Researcher: Which surface of the target, a histidine kinase from Alphaproteobacteria, does this 67-residue minibinder cover?

Modeller: Mainly a helix bearing hydrophobic and acidic side chains, plus neighbouring loops and the edge of a strand. All structures and binding effects here, however plausible, are computed and not measured.

Researcher: The target sequence is: MNDMVLIVEDELFVVLDLEDLVAEEGLGISAHCGTVAATMRTLDRERPQLAILDVRLPDGEVFPAADRLQEMEIPIIFHSGHANESDLRSRYPDAQICAKPSSPSRLRSAMRKAMAGNS

The starting binder is: SLSPEQREITREIGAILLDARRGDPSWLRRLAAVPIDPRIRRRLRRHAAKPGTPAARILREFFRSVP

Backbone model:
């Protein structure tokens, strides 16, 4: 089974919580990248149906990967505690923004909305 | 709340769990060698108790082998 949901996050326990939500929503397999560099390598080989992105990673901000995902027309959910929300909305008008901490209910709603847009 | 060293340890754990899902046969030995402090270990046990994900299944196998 191909990777269906890409999780870009460097905190293990946040990753584990997000993977639980992906599985609960029946969205298939999740894949995890902890850096911008790893994310870019994954996008060279794979096309996710949805990406959940933290903005700040150990090797910089996620924007090169987010730009690539937008070009690929992959739905984006930003899940970050450090985001300038106005800037993200301007730069990524179709992306959803879930500020950390977001409830499981809010994140599930964002995932469902993102996947409905793919239909 | 995690120190920089603890964050690096959790990244290593995450990489090992990902490799385990991809079929790396050495994942158990690698994870057993990580110097997991008691707080991180307790959180991993808590996650292992949850049904429904490959990560939880892999962690349950780990804790059966390395209590």
């Amino acid at each position: 089974m191909n990777d269906m949901v890409l999780i870009v996050e460097d905190e293990l326990f946040v990753v584990l919580d997000l993977e639980d939500l992906v599985a609960e929503e029946g969205l298939g397999i999740s894949a995890h990248c902890g850096t911008v560099a790893a994310t870019m390598r994954t996008l060279d080989r794979e096309r996710p149906q949805l990406a959940i992105l933290d903005v700040r990673l150990p090797d910089g901000e996620v924007f090169p990967a987010a730009d690539r995902l937008q070009e690929m027309e992959i739905p984006i959910i930003f899940h970050s505690g450090h985001a300038n929300e106005s800037d993200l909305r301007s730069r990524y008008p179709d992306a959803q923004i879930c500020a950390k901490p977001s409830s499981p209910s809010r994140l599930r709603s964002a995932m469902r909305k993102a996947m409905a847009g793919n239909s | 709340s995690l120190s920089p060293e603890q964050r690096e340890i959790t990244r290593e754990i995450g990489a090992i769990l990902l490799d385990a899902r991809r079929g790396d046969p050495s994942w158990l030995r690698r994870l057993a060698a990580v110097p997991i402090d008691p707080r991180i270990r307790r959180r991993l046990r808590r996650h292992a108790a949850k049904p429904g994900t490959p990560a939880a299944r892999i962690l349950r196998e780990f804790f059966r082998s390395v209590p």

Each mutant is compared with the incumbent, the best design so far. What does R21K do? Binder Arg21, in the first helix, forms a salt bridge with target Glu19.

Modeller: It comes out ahead in the prediction and becomes the incumbent. Lysine keeps the positive charge and the bridge, so the contacts don't explain the gain.

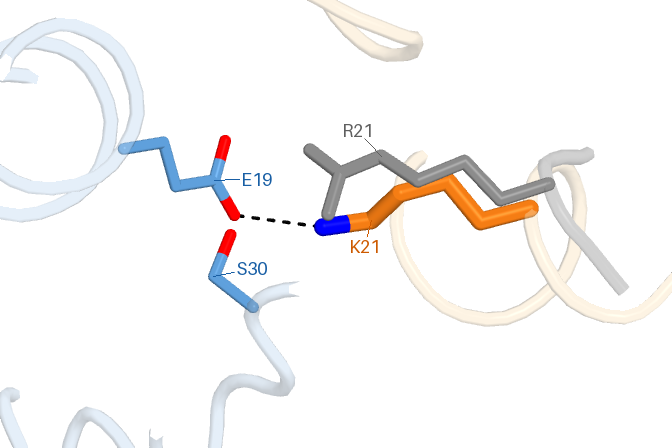
R21K near target Glu19 and Ser30, with the old side chain gray, the new one orange and target residues blue. The close-ups each come from a single predicted structure, whose polar contacts are dashed; a bond that most other predictions lack is treated as absent in the text.

Researcher: In the same helix, Thr10 rests against target Leu12. What about T10L?

Modeller: It is expected to be a much weaker binder. No reliable bound arrangement emerges, perhaps because leucine needs more room than threonine.

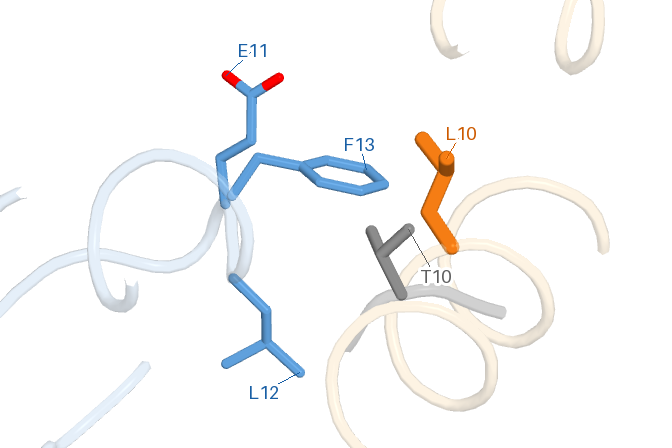
T10L beside target Glu11, Leu12 and Phe13.

Researcher: And T10Y, at that same contact?

Modeller: The calculation strongly disfavors it, again without placing the binder reliably. Both replacements are larger, suggesting a tight space, and Thr10 stays.

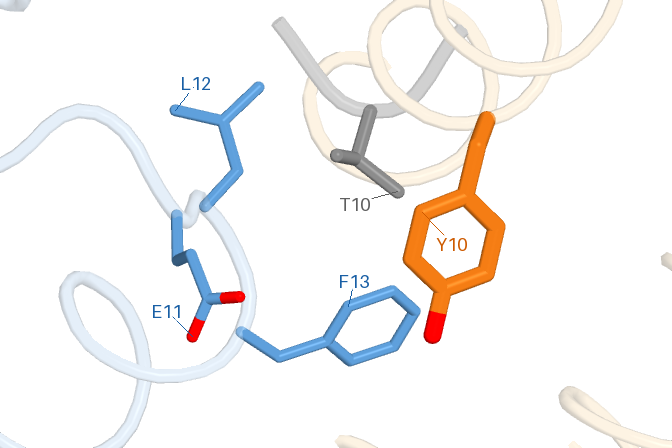
T10Y beside target Glu11, Leu12 and Phe13.

Researcher: Take R11H, G14L and L44F together. Arg11 pairs with target Asp10 and lies against Pro58, Gly14 grazes target Leu12, and Leu44, in the third helix, meets target Phe13.

Modeller: They are predicted to diminish binding sharply. His11 holds no steady contact, while Leu14 reaches target Leu12, Val15, Leu16 and His32, and Phe44 touches Leu12 and Phe13. The binder shifts, gaining some contacts but losing those of its Ile13, Ile40 and His47. Added bulk and the lost bridge could both contribute.

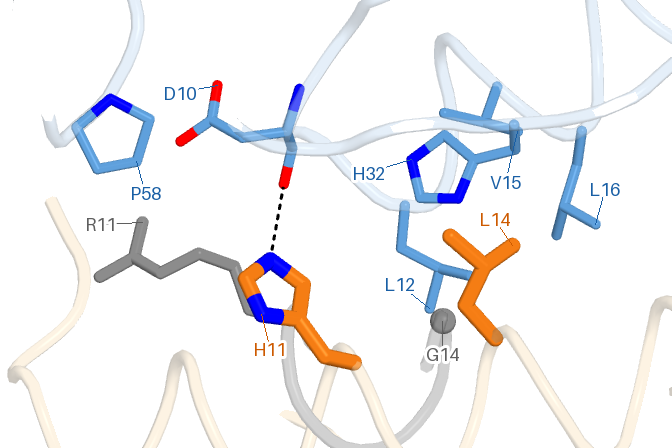
G14L and R11H amid target Asp10, Leu12, Val15, Leu16, His32 and Pro58.

Researcher: How about L18Q with A55S? Leu18 brushes target His32, and Ala55, in the fourth helix, skims target Leu16 and Glu19.

Modeller: The pair is expected to enhance affinity and is carried forward. Gln18 packs against target His32 and hydrogen-bonds to its backbone, while Ser55 bonds to target Glu19 through side chain and backbone. Binder Gly14 and Lys21 also gain bonds to His32. Polar groups probably suit these partners, though neither change is isolated.

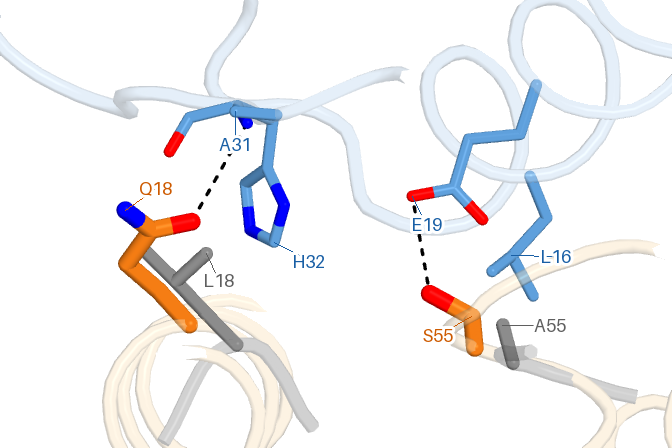
L18Q and A55S with target Leu16, Glu19, Ala31 and His32.

Researcher: Next are E5R, G14A and P54E. Glu5 has no steady partner, Gly14's backbone bonds to target His32, and Pro54 lightly touches target Glu19 and Ser30.

Modeller: This mutant is favored by the calculation and takes over. Ala14 nestles against target Leu12, while Arg5 and Glu54 make no lasting contact. Binder Gln18 adds packing with target Ala31, and Ser55 loses its backbone bond. Alanine may fill a small gap and steady the helix, but the credit belongs to the set.

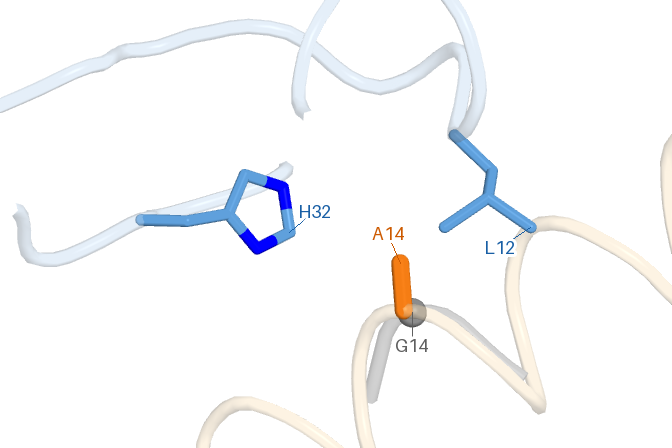
G14A near target Leu12 and His32.

Researcher: What of L17Y with R43K? Leu17 just reaches target Leu12 and Leu16, and Arg43 lies against target Phe13.

Modeller: They come out far behind in the prediction. Lys43 still meets Phe13 and Tyr17 hydrogen-bonds to target Glu19, but binder Gln18 loses its bond to the His32 backbone, Arg22 its bond to target Thr42, and Thr53 its packing on Glu19. The ring may unsettle its neighbours.

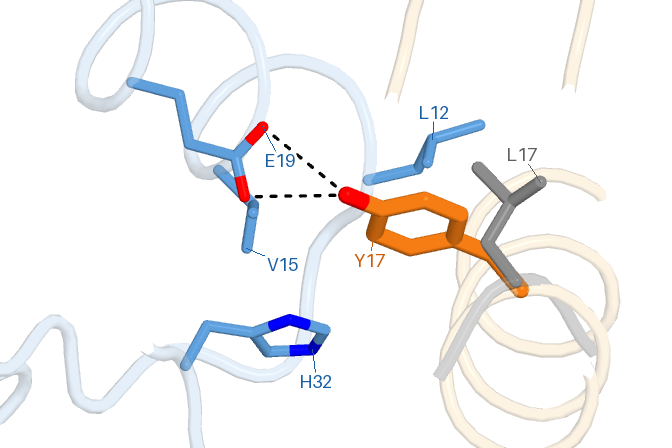
L17Y with target Leu12, Val15, Glu19 and His32, the old binder overlaid on the new pose.

Researcher: Consider A15E, K50R and V66N. Only Lys50, in a loop, has a steady partner, forming a salt bridge with target Asp20.

Modeller: The result is expected to be a stronger binder, and it becomes the incumbent. Arg50 keeps the bridge, Glu15 and Asn66 have no steady partners, and binder Lys21 gains a hydrogen bond to the backbone of target Ser30. Arginine's broad charged group may suit the aspartate, but the cause is unclear.

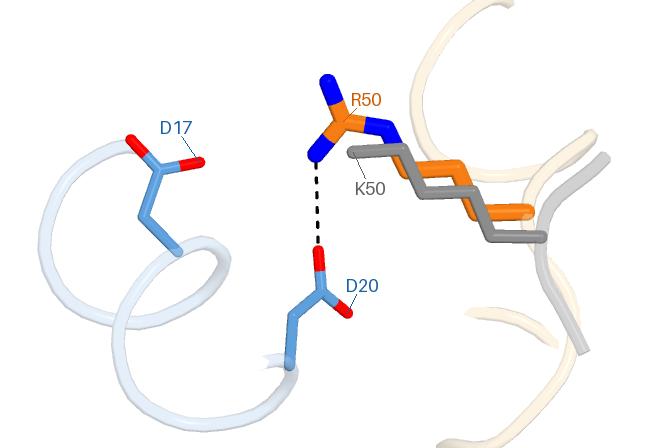
K50R near target Asp17 and Asp20.

Researcher: In that loop, Thr53 sits against target Glu19 and Asp20. How does T53Y fare?

Modeller: It is predicted to diminish binding greatly. The complex has no dependable geometry, possibly because the ring cannot fit so close to the target's helix.

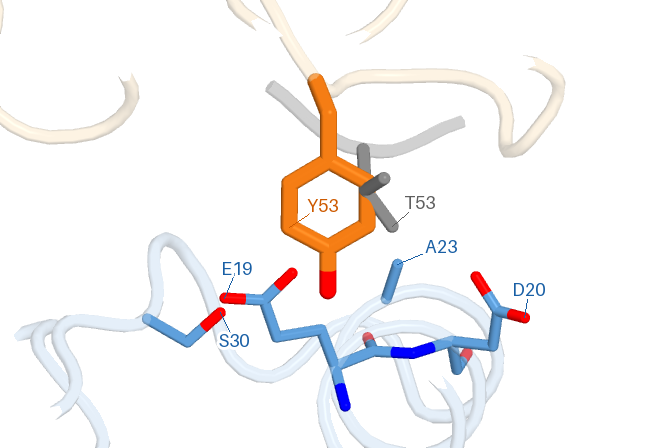
T53Y overlaid on the earlier pose, with target Glu19, Asp20, Ala23 and Ser30.

Researcher: And A14F? In the incumbent, Ala14 touches target Leu12 and makes a backbone bond to His32.

Modeller: That is expected to reduce affinity substantially. Phe14 contacts target Leu12 and Val15, but the backbone bond goes, binder Arg11 loses target Asp10 and Pro58, and Gln18 loses Ala31. The ring probably wedges the surfaces apart, as leucine may have done here.

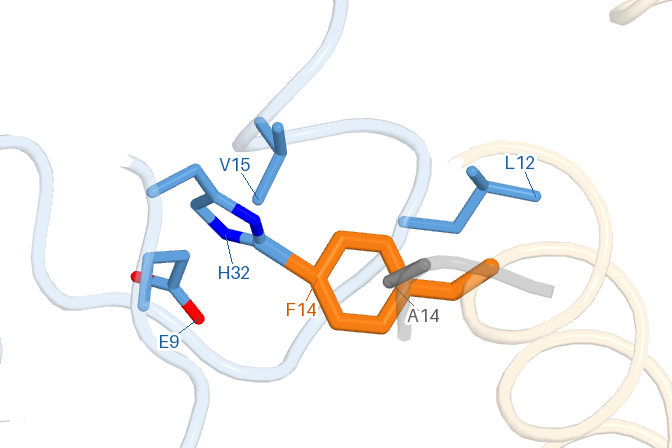
A14F among target Glu9, Leu12, Val15 and His32.

Researcher: What happens with L17A, I40R and L44R? Leu17 grazes target Leu12, Leu16 and His32, while Ile40 and Leu44 press on target Phe13.

Modeller: The calculation heavily disfavors them and finds no convincing complex. Two charges replacing hydrophobic partners of Phe13 are a likely cause, though shrinking Leu17 could also loosen the binder's fold.

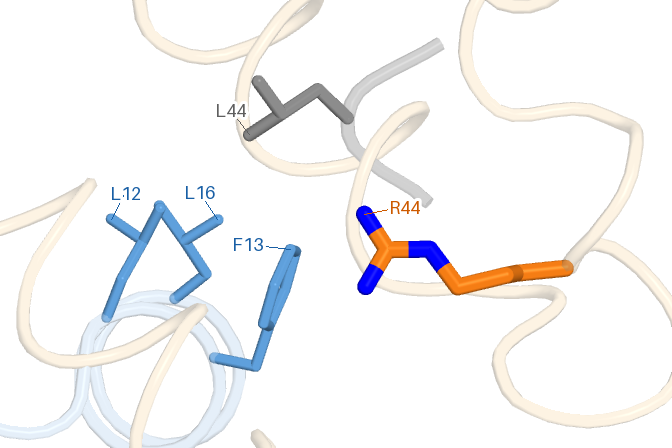
L44R overlaid on the earlier pose, with target Leu12, Phe13 and Leu16.

Researcher: Now R11I, Q18L and I40L. Arg11 holds target Asp10 and Pro58, Gln18 touches target Ala31 and bonds to His32, and Ile40 meets target Phe13.

Modeller: This mutant falls far behind in the prediction. The binder moves: Ile11 only brushes target His32 and Gly34, Leu18 lies against target Glu19 and Ile29, and Leu40 retains Phe13. Binder Ala14 and Lys21 lose their hydrogen bonds to the strand. Removing two polar anchors plausibly lets the helix slide.

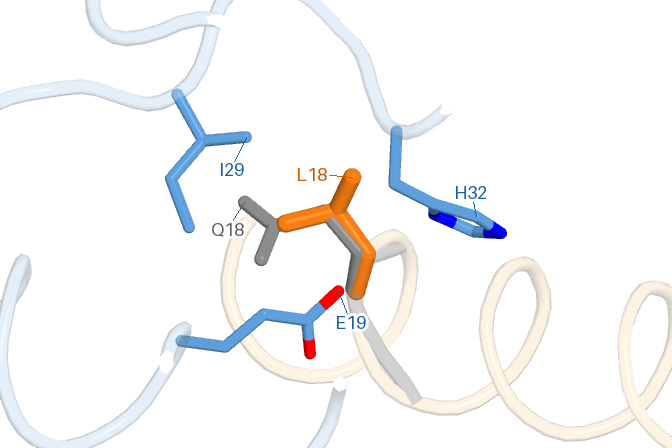
Q18L with target Glu19, Ile29 and His32, the old binder overlaid on the new pose.

Researcher: What about L44K with H47Y? Leu44 contacts target Phe13, and His47 contacts target Leu16.

Modeller: It is expected to be a far weaker binder, and its placement is uncertain. A charge beside Phe13 may again be costly, although tyrosine's bulk could matter too.

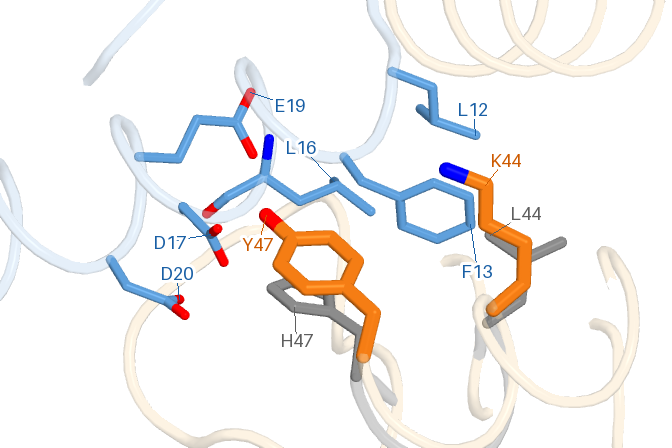
H47Y and L44K overlaid on the earlier pose, with target Leu12, Phe13, Leu16, Asp17, Glu19 and Asp20.

Researcher: Take R11Y, I13R and R43V. Arg11 pairs with target Asp10, Ile13 packs against target Leu12, and Arg43 against target Phe13.

Modeller: Together they are predicted to diminish binding severely, leaving no trustworthy binding mode. Losing the bridge, putting a charge beside Leu12 and shortening a partner of Phe13 are all possible causes.

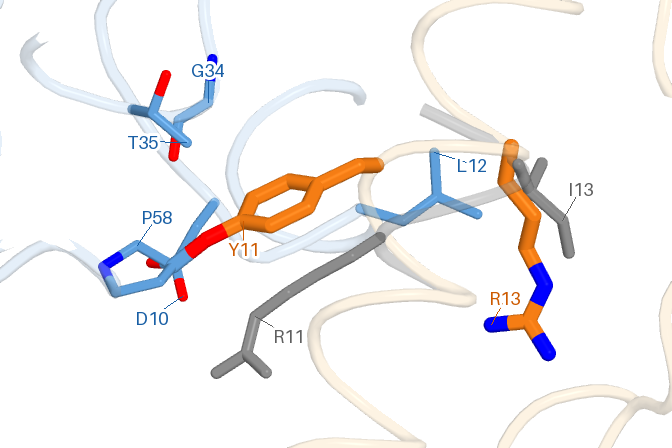
R11Y and I13R near target Asp10, Leu12, Gly34, Thr35 and Pro58.

Researcher: And Q18G with R22E? Gln18 engages target Ala31 and His32, while Arg22 bonds to target Thr42 but sits near the like-charged Arg45.

Modeller: The pair is strongly disfavored by the calculation. Glu22 forms a salt bridge with target Arg45, but Gly18 hardly reaches His32, and binder Lys21 loses its bond to target Ser30. The lost hydrogen bonds and glycine's flexibility probably outweigh the new bridge. The effect of R22E alone is unknown.

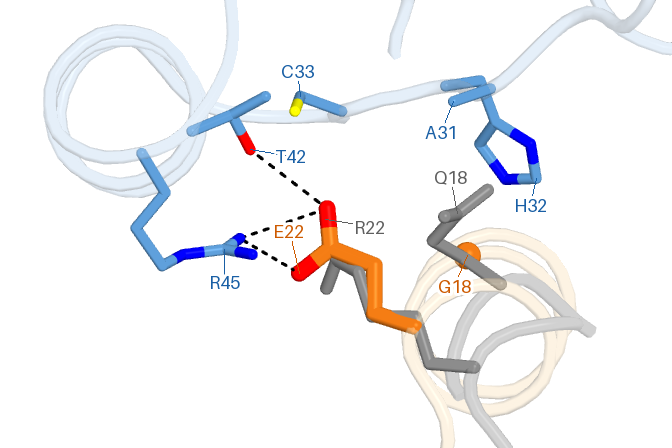
R22E and Q18G with target Ala31, His32, Cys33, Thr42 and Arg45.

Researcher: How do R11Q and S55T compare? Arg11 has its contacts with target Asp10 and Pro58, and Ser55 hydrogen-bonds to target Glu19.

Modeller: They are expected to reduce affinity, though less drastically. Thr55 keeps the Glu19 bond and adds packing with target Leu16. Gln11 hydrogen-bonds to Asp10 but lacks the charge and the Pro58 contact, so it may be only a partial substitute.

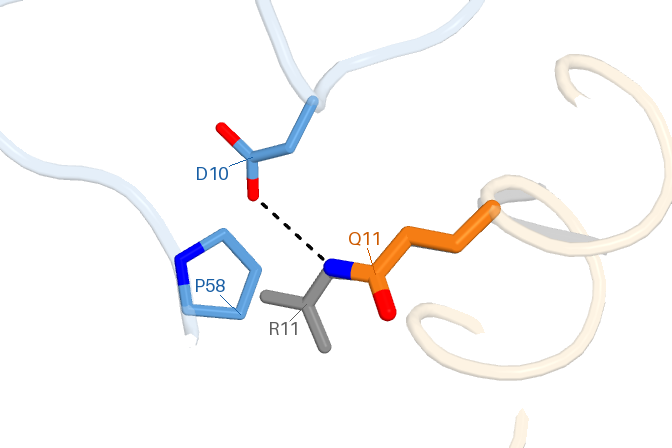
R11Q beside target Asp10 and Pro58.

Researcher: Which design is best overall?

Modeller: The incumbent carrying E5R, G14A, A15E, L18Q, R21K, K50R, P54E, A55S and V66N. It comes out far ahead of the start in the prediction, with a confidently modelled interface.

Its sequence is: SLSPRQREITREIAEILQDAKRGDPSWLRRLAAVPIDPRIRRRLRRHAARPGTESARILREFFRSNP

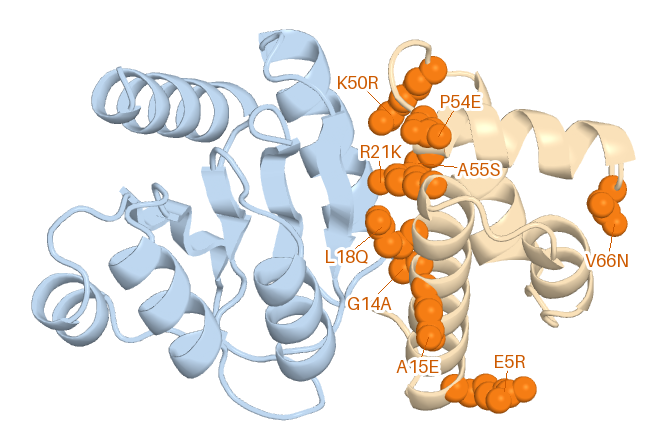
The final complex, with the target pale blue, the binder pale orange and side chains differing from the start as orange spheres.

Researcher: So what does this target want from a binder?

Modeller: The predictions favor close packing over its hydrophobic patch: binder Thr10, Ile13 and Ala14 on target Leu12, binder Ile40, Arg43 and Leu44 on Phe13, and binder His47 on Leu16. Around that, they favor positive side chains at binder positions 11, 21 and 50, facing target Asp10, Glu19 and Asp20. Hydrogen bonds complete the interface, from binder Gln18 and Lys21 to the target's strand at His32 and Ser30, and from binder Ser55 to target Glu19.

They argue most directly against bulky side chains at binder positions 10, 14 and 53. With less certainty, since those changes come in groups, they also argue against charges at 13, 40 and 44, and against giving up Arg11 or Gln18.